The target is the carrier domain of Preu6, a non-reducing polyketide synthase from *Preussia isomera*. The binder is a nanobody.

Target sequence: NDIGPVLKSLISNYTGLIEEDVSEDSPLVDLGLDSLSSVEFASEIGTKFGVTLDADTVGDLTLHSLCQRLSGTSNVVSQKM

Starting nanobody: QVQLVESGGGSVQAGGSLRLSCAASGKRYKINNAGWFRQAPGKEREGVAALSAKYGSTYYADSVKGRFTVSLDNAKNTVYLQMNSLKPEDTALYYCAANVKYRSGFRYESDFDYWGQGTQVTVSA

Every structure and every verdict on binding below was computed, and none was measured in a laboratory. Residues are numbered sequentially along each chain as shown.

## Step 1: S104T

S104 sits in CDR3, the longest of the binder's three variable loops. If S104T is made, the binder is predicted to bind the target worse, so the starting design stayed on as the template. The mutation is small: threonine keeps serine's hydroxyl and adds a methyl group. Neither the template nor the variant had a modelled pose reliable enough to read contacts from, so the reason for the drop remains open.

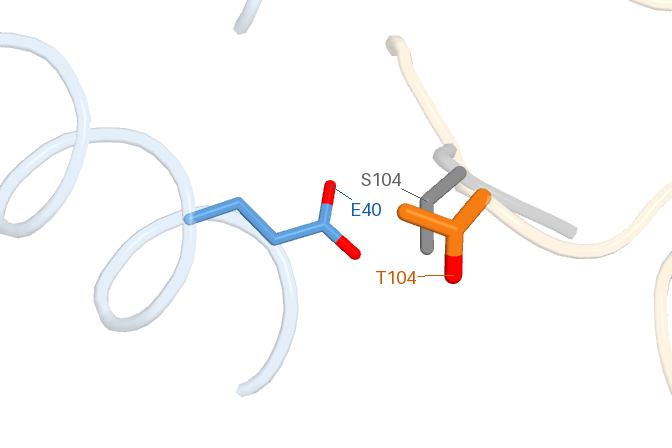
Close-up of S104T, with the old side chain in gray, the new one in orange and the target's E40 in blue. Here and below, any dashes link polar atoms that lie close in one sampled model; the text goes by what most predictions agree on, which may be fewer bonds.

## Step 2: Y55E

Y55 lies in CDR2. Relative to the template, Y55E was predicted to make the binder a better binder of the target, and it became the new template. The mutation replaces a large aromatic side chain with a smaller, negatively charged one. In the new model, E55 makes no lasting contact with the target, and the earlier pose was too uncertain to show what Y55 had been doing. The contacts therefore don't explain the gain.

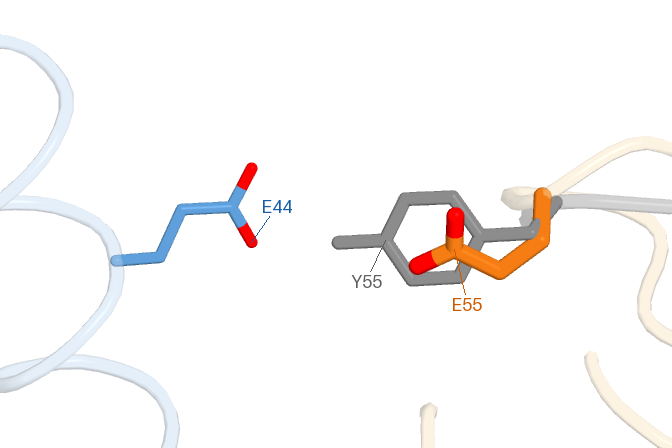
Close-up of Y55E on the binder, with E44 of the target.

## Step 3: K101I

The predicted grip of the K101I variant on the target loosened, and the template was kept. In the template, K101 in CDR3 packed against the target's T15, hydrogen-bonded to the backbone of G32 and formed a salt bridge with D34. The variant gave no dependable pose, so its own contacts can't be listed. A likely reason for the loss is charge: isoleucine is greasy and neutral, and can't pair with D34 as lysine does.

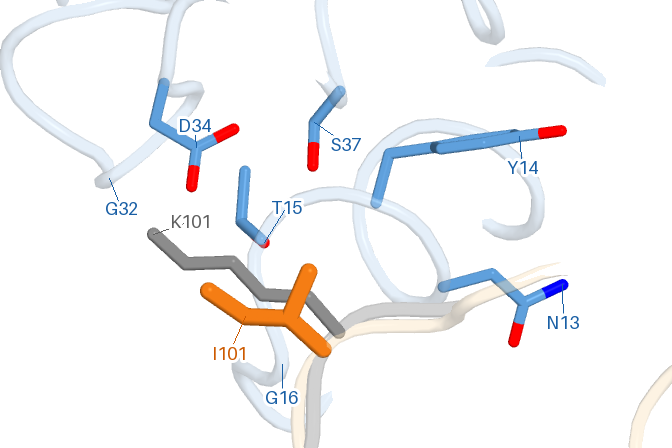
Close-up of K101I on the binder, with N13, Y14, T15, G16, G32, D34 and S37 of the target.

## Step 4: K30Y + V100N + Y102V + S104R

With K30Y + V100N + Y102V + S104R, binding was predicted to deteriorate by a large margin versus the template, which stayed in place. K30, in CDR1, had hydrogen-bonded to the target's S12 and N13, packed on S12 and paired backbone to backbone with G16. In CDR3, V100 packed on G16, Y102 packed on N13 and Y14 and shared a backbone hydrogen bond with N13, and S104 made only slight contact with E40. No trustworthy pose came back for the variant. The four mutations probably disturbed a shared patch around N13 and G16, but the step can't say which of them did the harm.

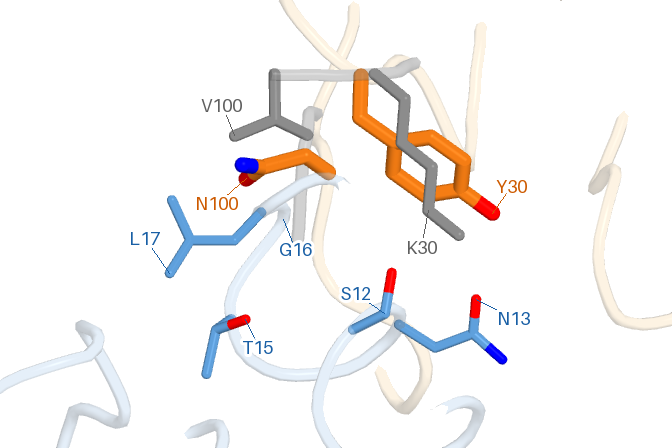
Close-up of K30Y and V100N, with the variant laid onto the earlier design's pose, near S12, N13, T15, G16 and L17 of the target.

## Step 5: Y29H

Predicted binding with Y29H held about level, and the template was not replaced. Y29 in CDR1 packed on the target's G16 and L17, and H29 packed on the same two residues. Histidine is smaller and more polar than tyrosine, but it is also a flat aromatic ring, which may be why it could stand in here.

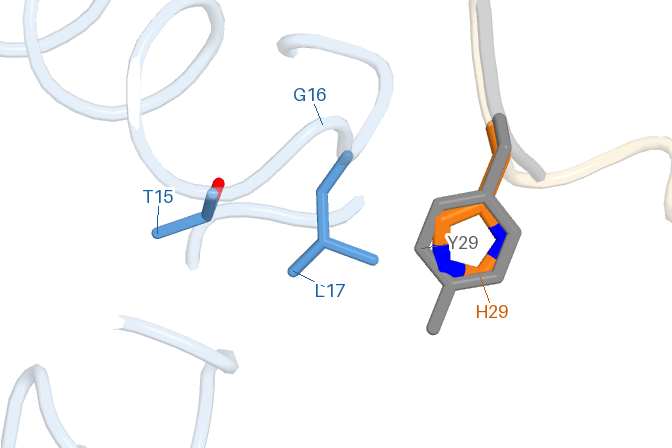
Close-up of Y29H on the binder, with T15, G16 and L17 of the target.

## Step 6: N99P

If N99P is made, the binder is expected to bind the target far worse; the template stayed. N99, near the start of CDR3, had no lasting contact with the target, so no direct interaction was there to lose. The variant's pose was too uncertain to interpret. Proline is unusually rigid, so the mutation may have upset the shape of the loop that carries K101, Y102 and R103, though the contacts can't confirm it.

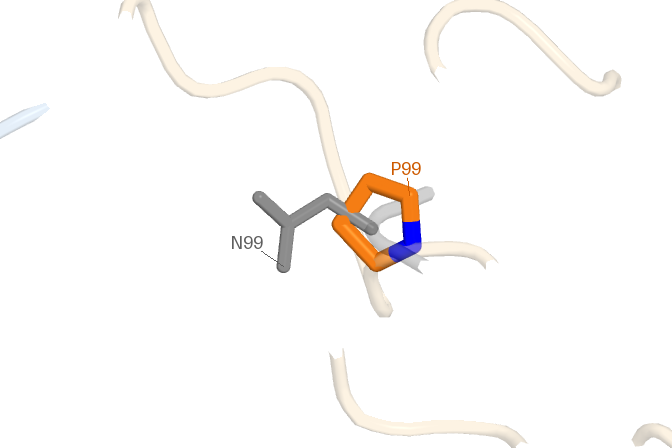
Close-up of N99P on the binder, with no target residue close enough to be drawn.

## Step 7: K54I + K101E + R103K + S104D

Relative to the template, K54I + K101E + R103K + S104D was predicted to make a much poorer binder of the target, and it was dropped. K54 in CDR2 had packed on the target's N13 and formed a salt bridge with E44. K101 held D34, T15 and the backbone of G32. R103 made its own salt bridge with D34, packed on L36 and hydrogen-bonded to S37, while S104 lightly touched E40. The variant had no reliable pose. Charge offers a plausible reason: the set removes a positive charge near E44 and puts negative ones near D34 and E40. The share of each mutation is unknown.

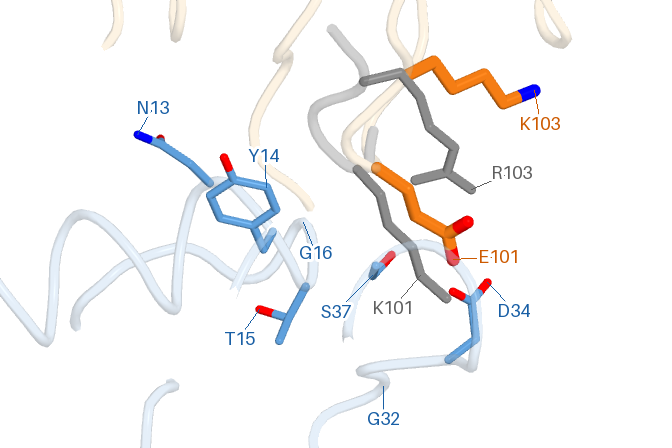
Close-up of K101E and R103K on the binder, with N13, Y14, T15, G16, G32, D34 and S37 of the target.

## Step 8: V100T

The V100T variant's grip on the target was predicted to tighten, and it became the new template. V100 had packed on the target's G16; T100 makes only light contact with G16 and N13. Elsewhere, the binder's K54 now also packed on Y14. Threonine is about as large as valine but more polar, which may suit the polar surroundings of N13. Since the direct contact grew lighter, that is a tentative reading.

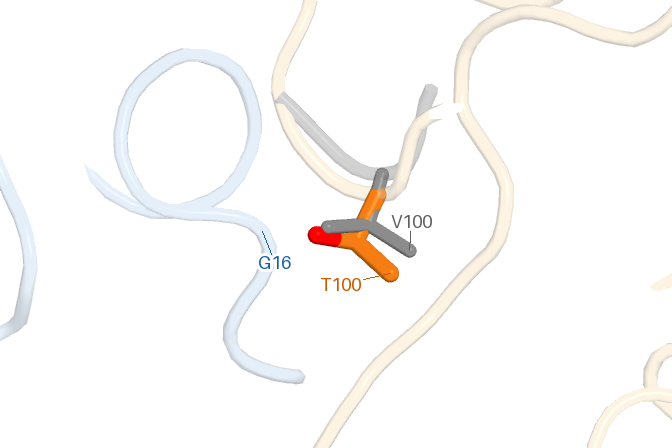
Close-up of V100T on the binder, with G16 of the target.

## Step 9: Y29L + K30I + K101R + Y102W

With Y29L + K30I + K101R + Y102W, binding was predicted to fall sharply against the template, which was retained. The set altered four contact residues together: Y29 on the target's G16 and L17, K30 on S12, N13 and G16, K101 on Y14, T15, G32 and D34, and Y102 on N13 and Y14. The variant's pose was not dependable. Losing the charge and hydrogen-bonding ability of K30 may have contributed, but nothing here separates it from the other three. In particular, the result is no clean test of arginine at 101, which would keep the positive charge.

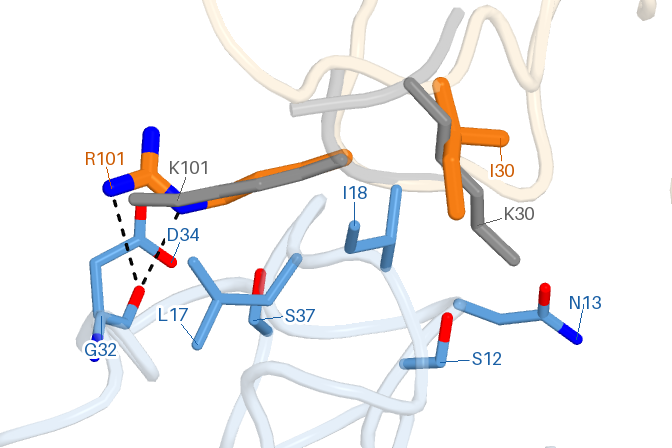
Close-up of K101R and K30I on the binder, with S12, N13, L17, I18, G32, D34 and S37 of the target.

## Step 10: R28Y

Predicted binding with R28Y worsened, and the template stayed. R28 in CDR1 had a salt bridge with the target's D21, packed on D21 and L17, and shared a backbone-to-backbone hydrogen bond with I18. Y28 kept only that backbone bond. The likely cost is the charge pair, since tyrosine is neutral and can't replace arginine opposite an aspartate.

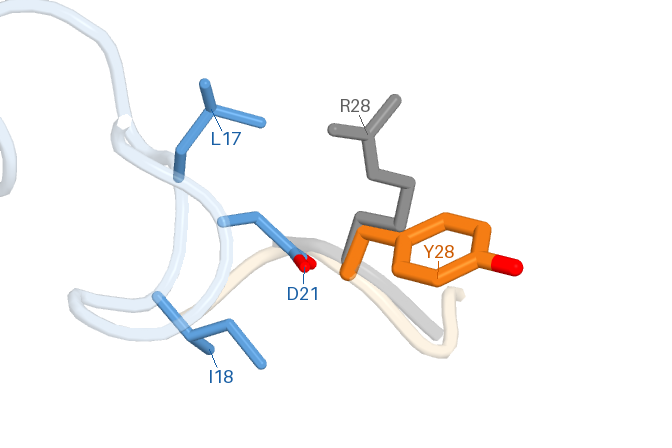
Close-up of R28Y on the binder, with L17, I18 and D21 of the target.

## Step 11: N32Y

If N32Y is made, the binder is predicted to bind the target far worse, so the template went unchanged. The side chain of N32, in CDR1, had hydrogen-bonded to the backbone of the target's N13. The variant produced no pose firm enough to read. Tyrosine is much bulkier than asparagine, and may simply be too large for this spot.

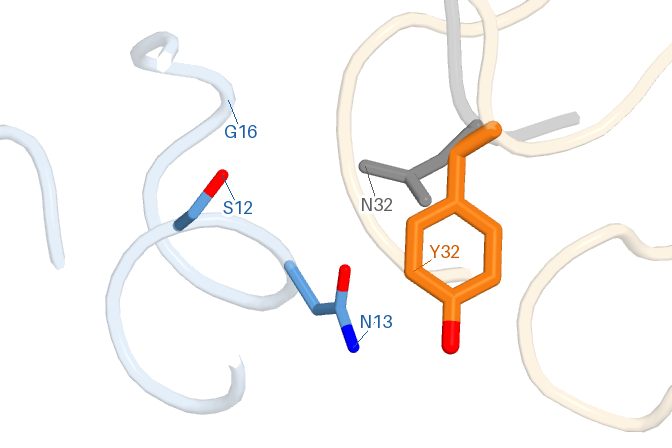
Close-up of N32Y on the binder, with S12, N13 and G16 of the target.

## Step 12: K30Y

Relative to the template, K30Y was computed to be a much poorer binder of the target, and it was not carried forward. This mutation had appeared in step 4 among others; here it stood alone. Y30 kept the backbone-to-backbone hydrogen bond with the target's G16 and gained packing on I18. It lost the hydrogen bonds to S12 and N13 and the packing on S12. The new greasy contact evidently didn't make up for those polar ones in the prediction.

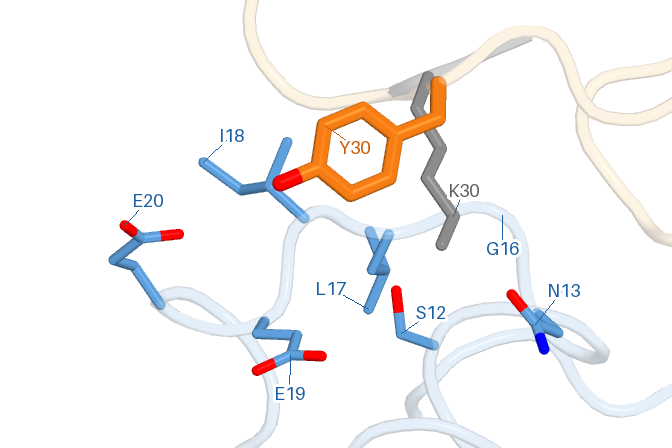
Close-up of K30Y on the binder, with S12, N13, G16, L17, I18, E19 and E20 of the target.

## Step 13: R28F + K30R + N32Y + R103A

The grip of the R28F + K30R + N32Y + R103A variant was predicted to loosen greatly, leaving the template in place. R28 had paired with the target's D21, K30 with S12 and N13, N32 with the backbone of N13, and R103 with D34, L36 and S37. No reliable pose emerged for the variant. N32Y had already been predicted to be very costly alone, and R28F and R103A each remove a positive charge facing an aspartate. Whether K30R did any harm can't be told from this set.

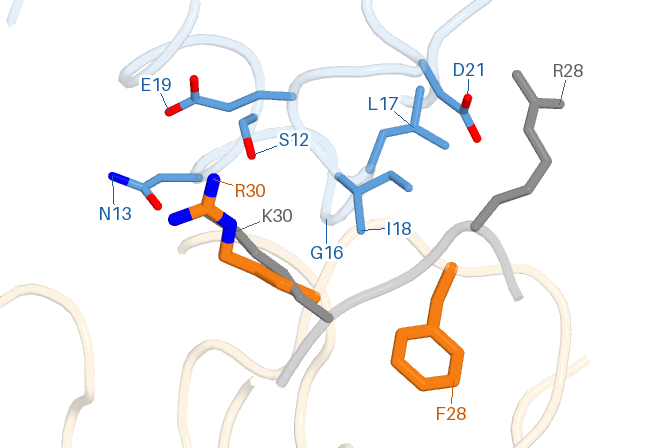
Close-up of R28F and K30R, with the variant laid onto the earlier design's pose, near S12, N13, G16, L17, I18, E19 and D21 of the target.

## Step 14: S52N + A53S + N99L + T100L

With S52N + A53S + N99L + T100L, binding was predicted to deteriorate strongly versus the template, which remained. S52 and A53 in CDR2 and N99 in CDR3 had no lasting contact with the target, and T100 only lightly touched N13 and G16. The variant's pose was uncertain. The two leucines add greasy bulk to CDR3 close to a polar part of the target, a possible reason for the drop, but the blame can't be divided among the four.

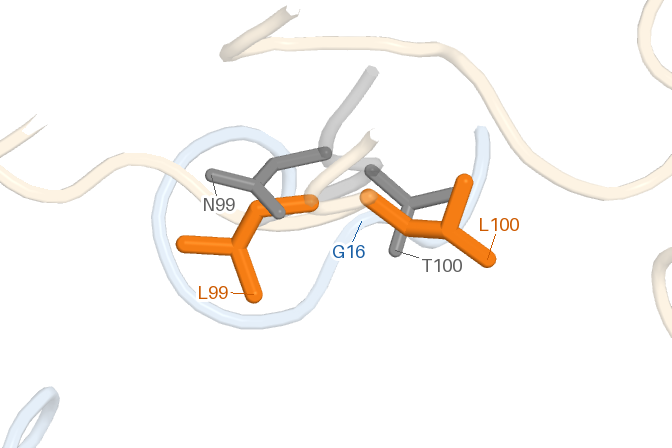
Close-up of N99L and T100L on the binder, with G16 of the target.

## Step 15: N33S + S52N + N99R + S104K

Predicted binding with N33S + S52N + N99R + S104K improved, and the set became the new template. S33, N52 and R99 make no lasting contact with the target, just like the residues they replaced. S104 had hydrogen-bonded to E40, whereas K104 touches it only lightly. Elsewhere, K30 gained packing on N13, K54 lost its packing on Y14, and R103 lost its hydrogen bond to S37. The added positive charges may help near an acidic target surface, but the listed contacts don't account for the gain, and no single mutation can claim it.

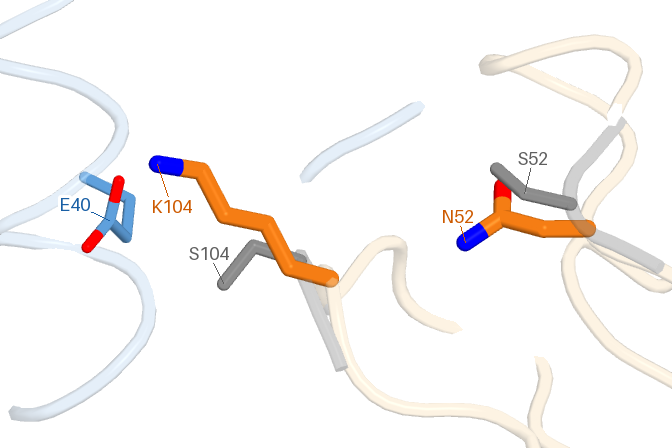
Close-up of S52N and S104K on the binder, with E40 of the target.

## Step 16: K27F

If K27F is made, the binder is expected to bind the target worse, and the template was kept. K27, at the edge of CDR1, had only brushed the target's I18, and F27 has no lasting contact at all. The neighbors shifted too: K30 moved its packing from S12 and N13 to G16 and L17, and Y29 lost its packing on G16. The drop may come from this disturbance of CDR1 more than from position 27 itself.

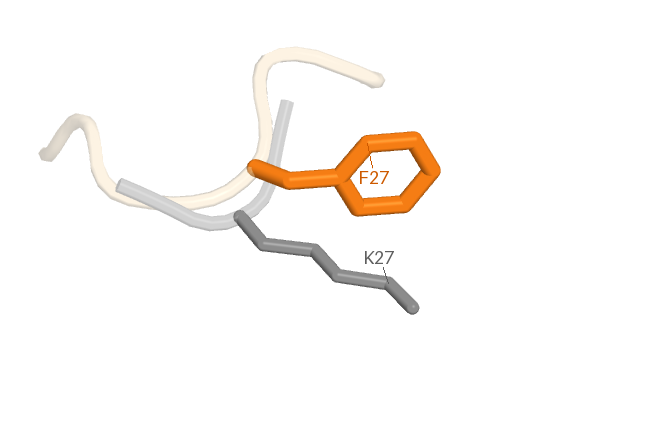
Close-up of K27F on the binder, with no target residue close enough to be drawn.

## Step 17: N32Q

Relative to the template, N32Q was predicted to make a far poorer binder of the target, so it went no further. Glutamine has the same amide group as asparagine on a longer side chain. Q32 still hydrogen-bonded to the target's N13 and even packed on it, but N32's bond to the backbone of N13 was gone, as was K30's packing on N13. The extra length seems to be poorly tolerated here.

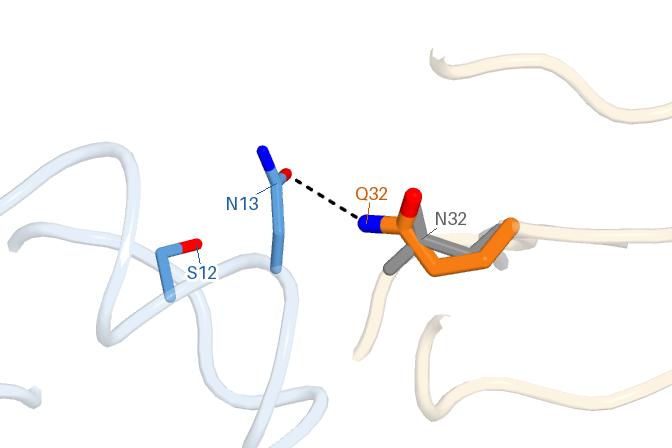
Close-up of N32Q on the binder, with S12 and N13 of the target.

## Step 18: Y29T

The grip of the Y29T variant on the target was predicted to loosen, and the template held its place. Y29 had packed on G16 and L17; T29 only lightly touches G16 and I18. R28 also lost its backbone hydrogen bond with I18, and K30 exchanged packing on N13 for packing on G16. Threonine is small and has no ring, so it probably can't cover the surface that tyrosine does.

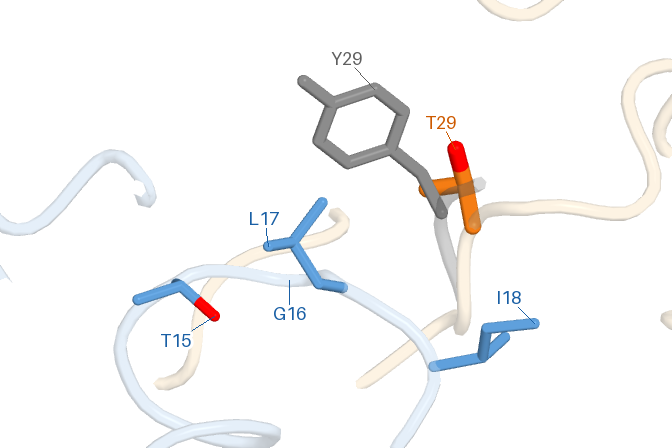
Close-up of Y29T on the binder, with T15, G16, L17 and I18 of the target.

## Step 19: K101S

With K101S, binding was predicted to worsen by a wide margin, and the template was left as it was. S101 kept some packing on the target's T15 but lost the salt bridge with D34, the hydrogen bond to the backbone of G32 and the packing on Y14. In CDR1, K30 lost its packing on N13, and N32 its hydrogen bond to the backbone of N13. Serine is short and uncharged, so it can't replace lysine opposite D34.

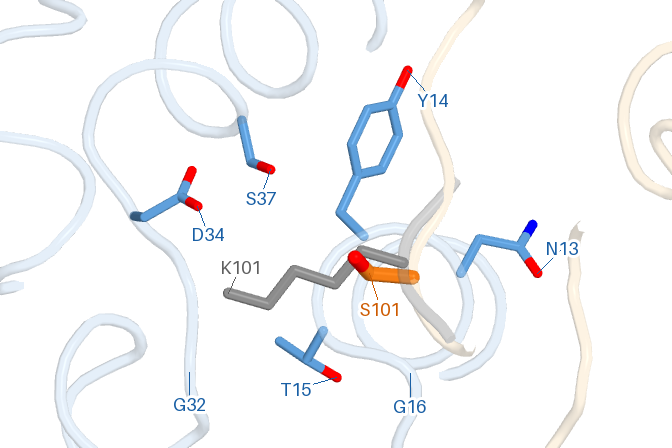
Close-up of K101S on the binder, with N13, Y14, T15, G16, G32, D34 and S37 of the target.

## What this target wants from a binder

The best design overall is the one from step 15, which carries Y55E, V100T, N33S, S52N, N99R and S104K. It is predicted to bind far better than the starting nanobody, through an interface modelled with moderate confidence.

Final nanobody: QVQLVESGGGSVQAGGSLRLSCAASGKRYKINSAGWFRQAPGKEREGVAALNAKEGSTYYADSVKGRFTVSLDNAKNTVYLQMNSLKPEDTALYYCAARTKYRKGFRYESDFDYWGQGTQVTVSA

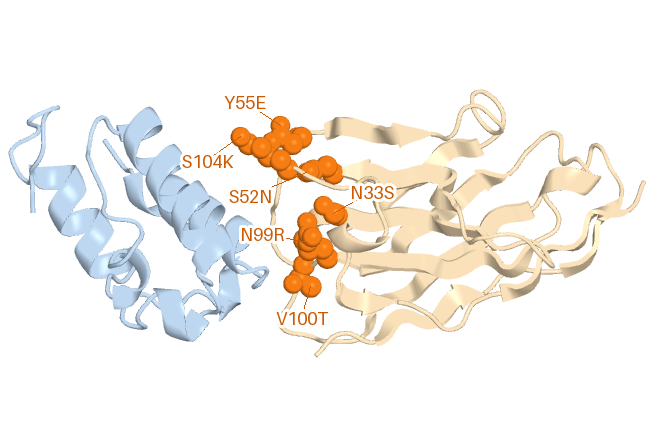
The whole final complex, with the target in pale blue, the binder in pale orange and the side chains that differ from the start as orange spheres.

The predictions favor positive charge opposite the target's acidic residues. Lysine at 101, facing D34, is the best supported case: isoleucine and serine each lost ground alone. Arginine at 28, facing D21, is supported by the loss with tyrosine. K54 beside E44 and R103 beside D34 fit the same pattern, but they were changed only in groups.

Around S12 and N13, the predictions favor a polar fit of the right size. Position 30 wants lysine over tyrosine, and position 32 wants asparagine, since both the bulky tyrosine and the slightly longer glutamine were predicted to be very costly. Position 29, over G16 and L17, wants an aromatic ring: histidine matched tyrosine, while threonine fell short. Y102 also packs on N13 and Y14, but its replacements were never tried alone.

Some positions matter without a clear contact to explain them. Glutamate at 55 and threonine at 100 were each favored alone, while proline at 99 and phenylalanine at 27 are best avoided. Lysine at 104 and arginine at 99 came with a gain, but only as part of a set.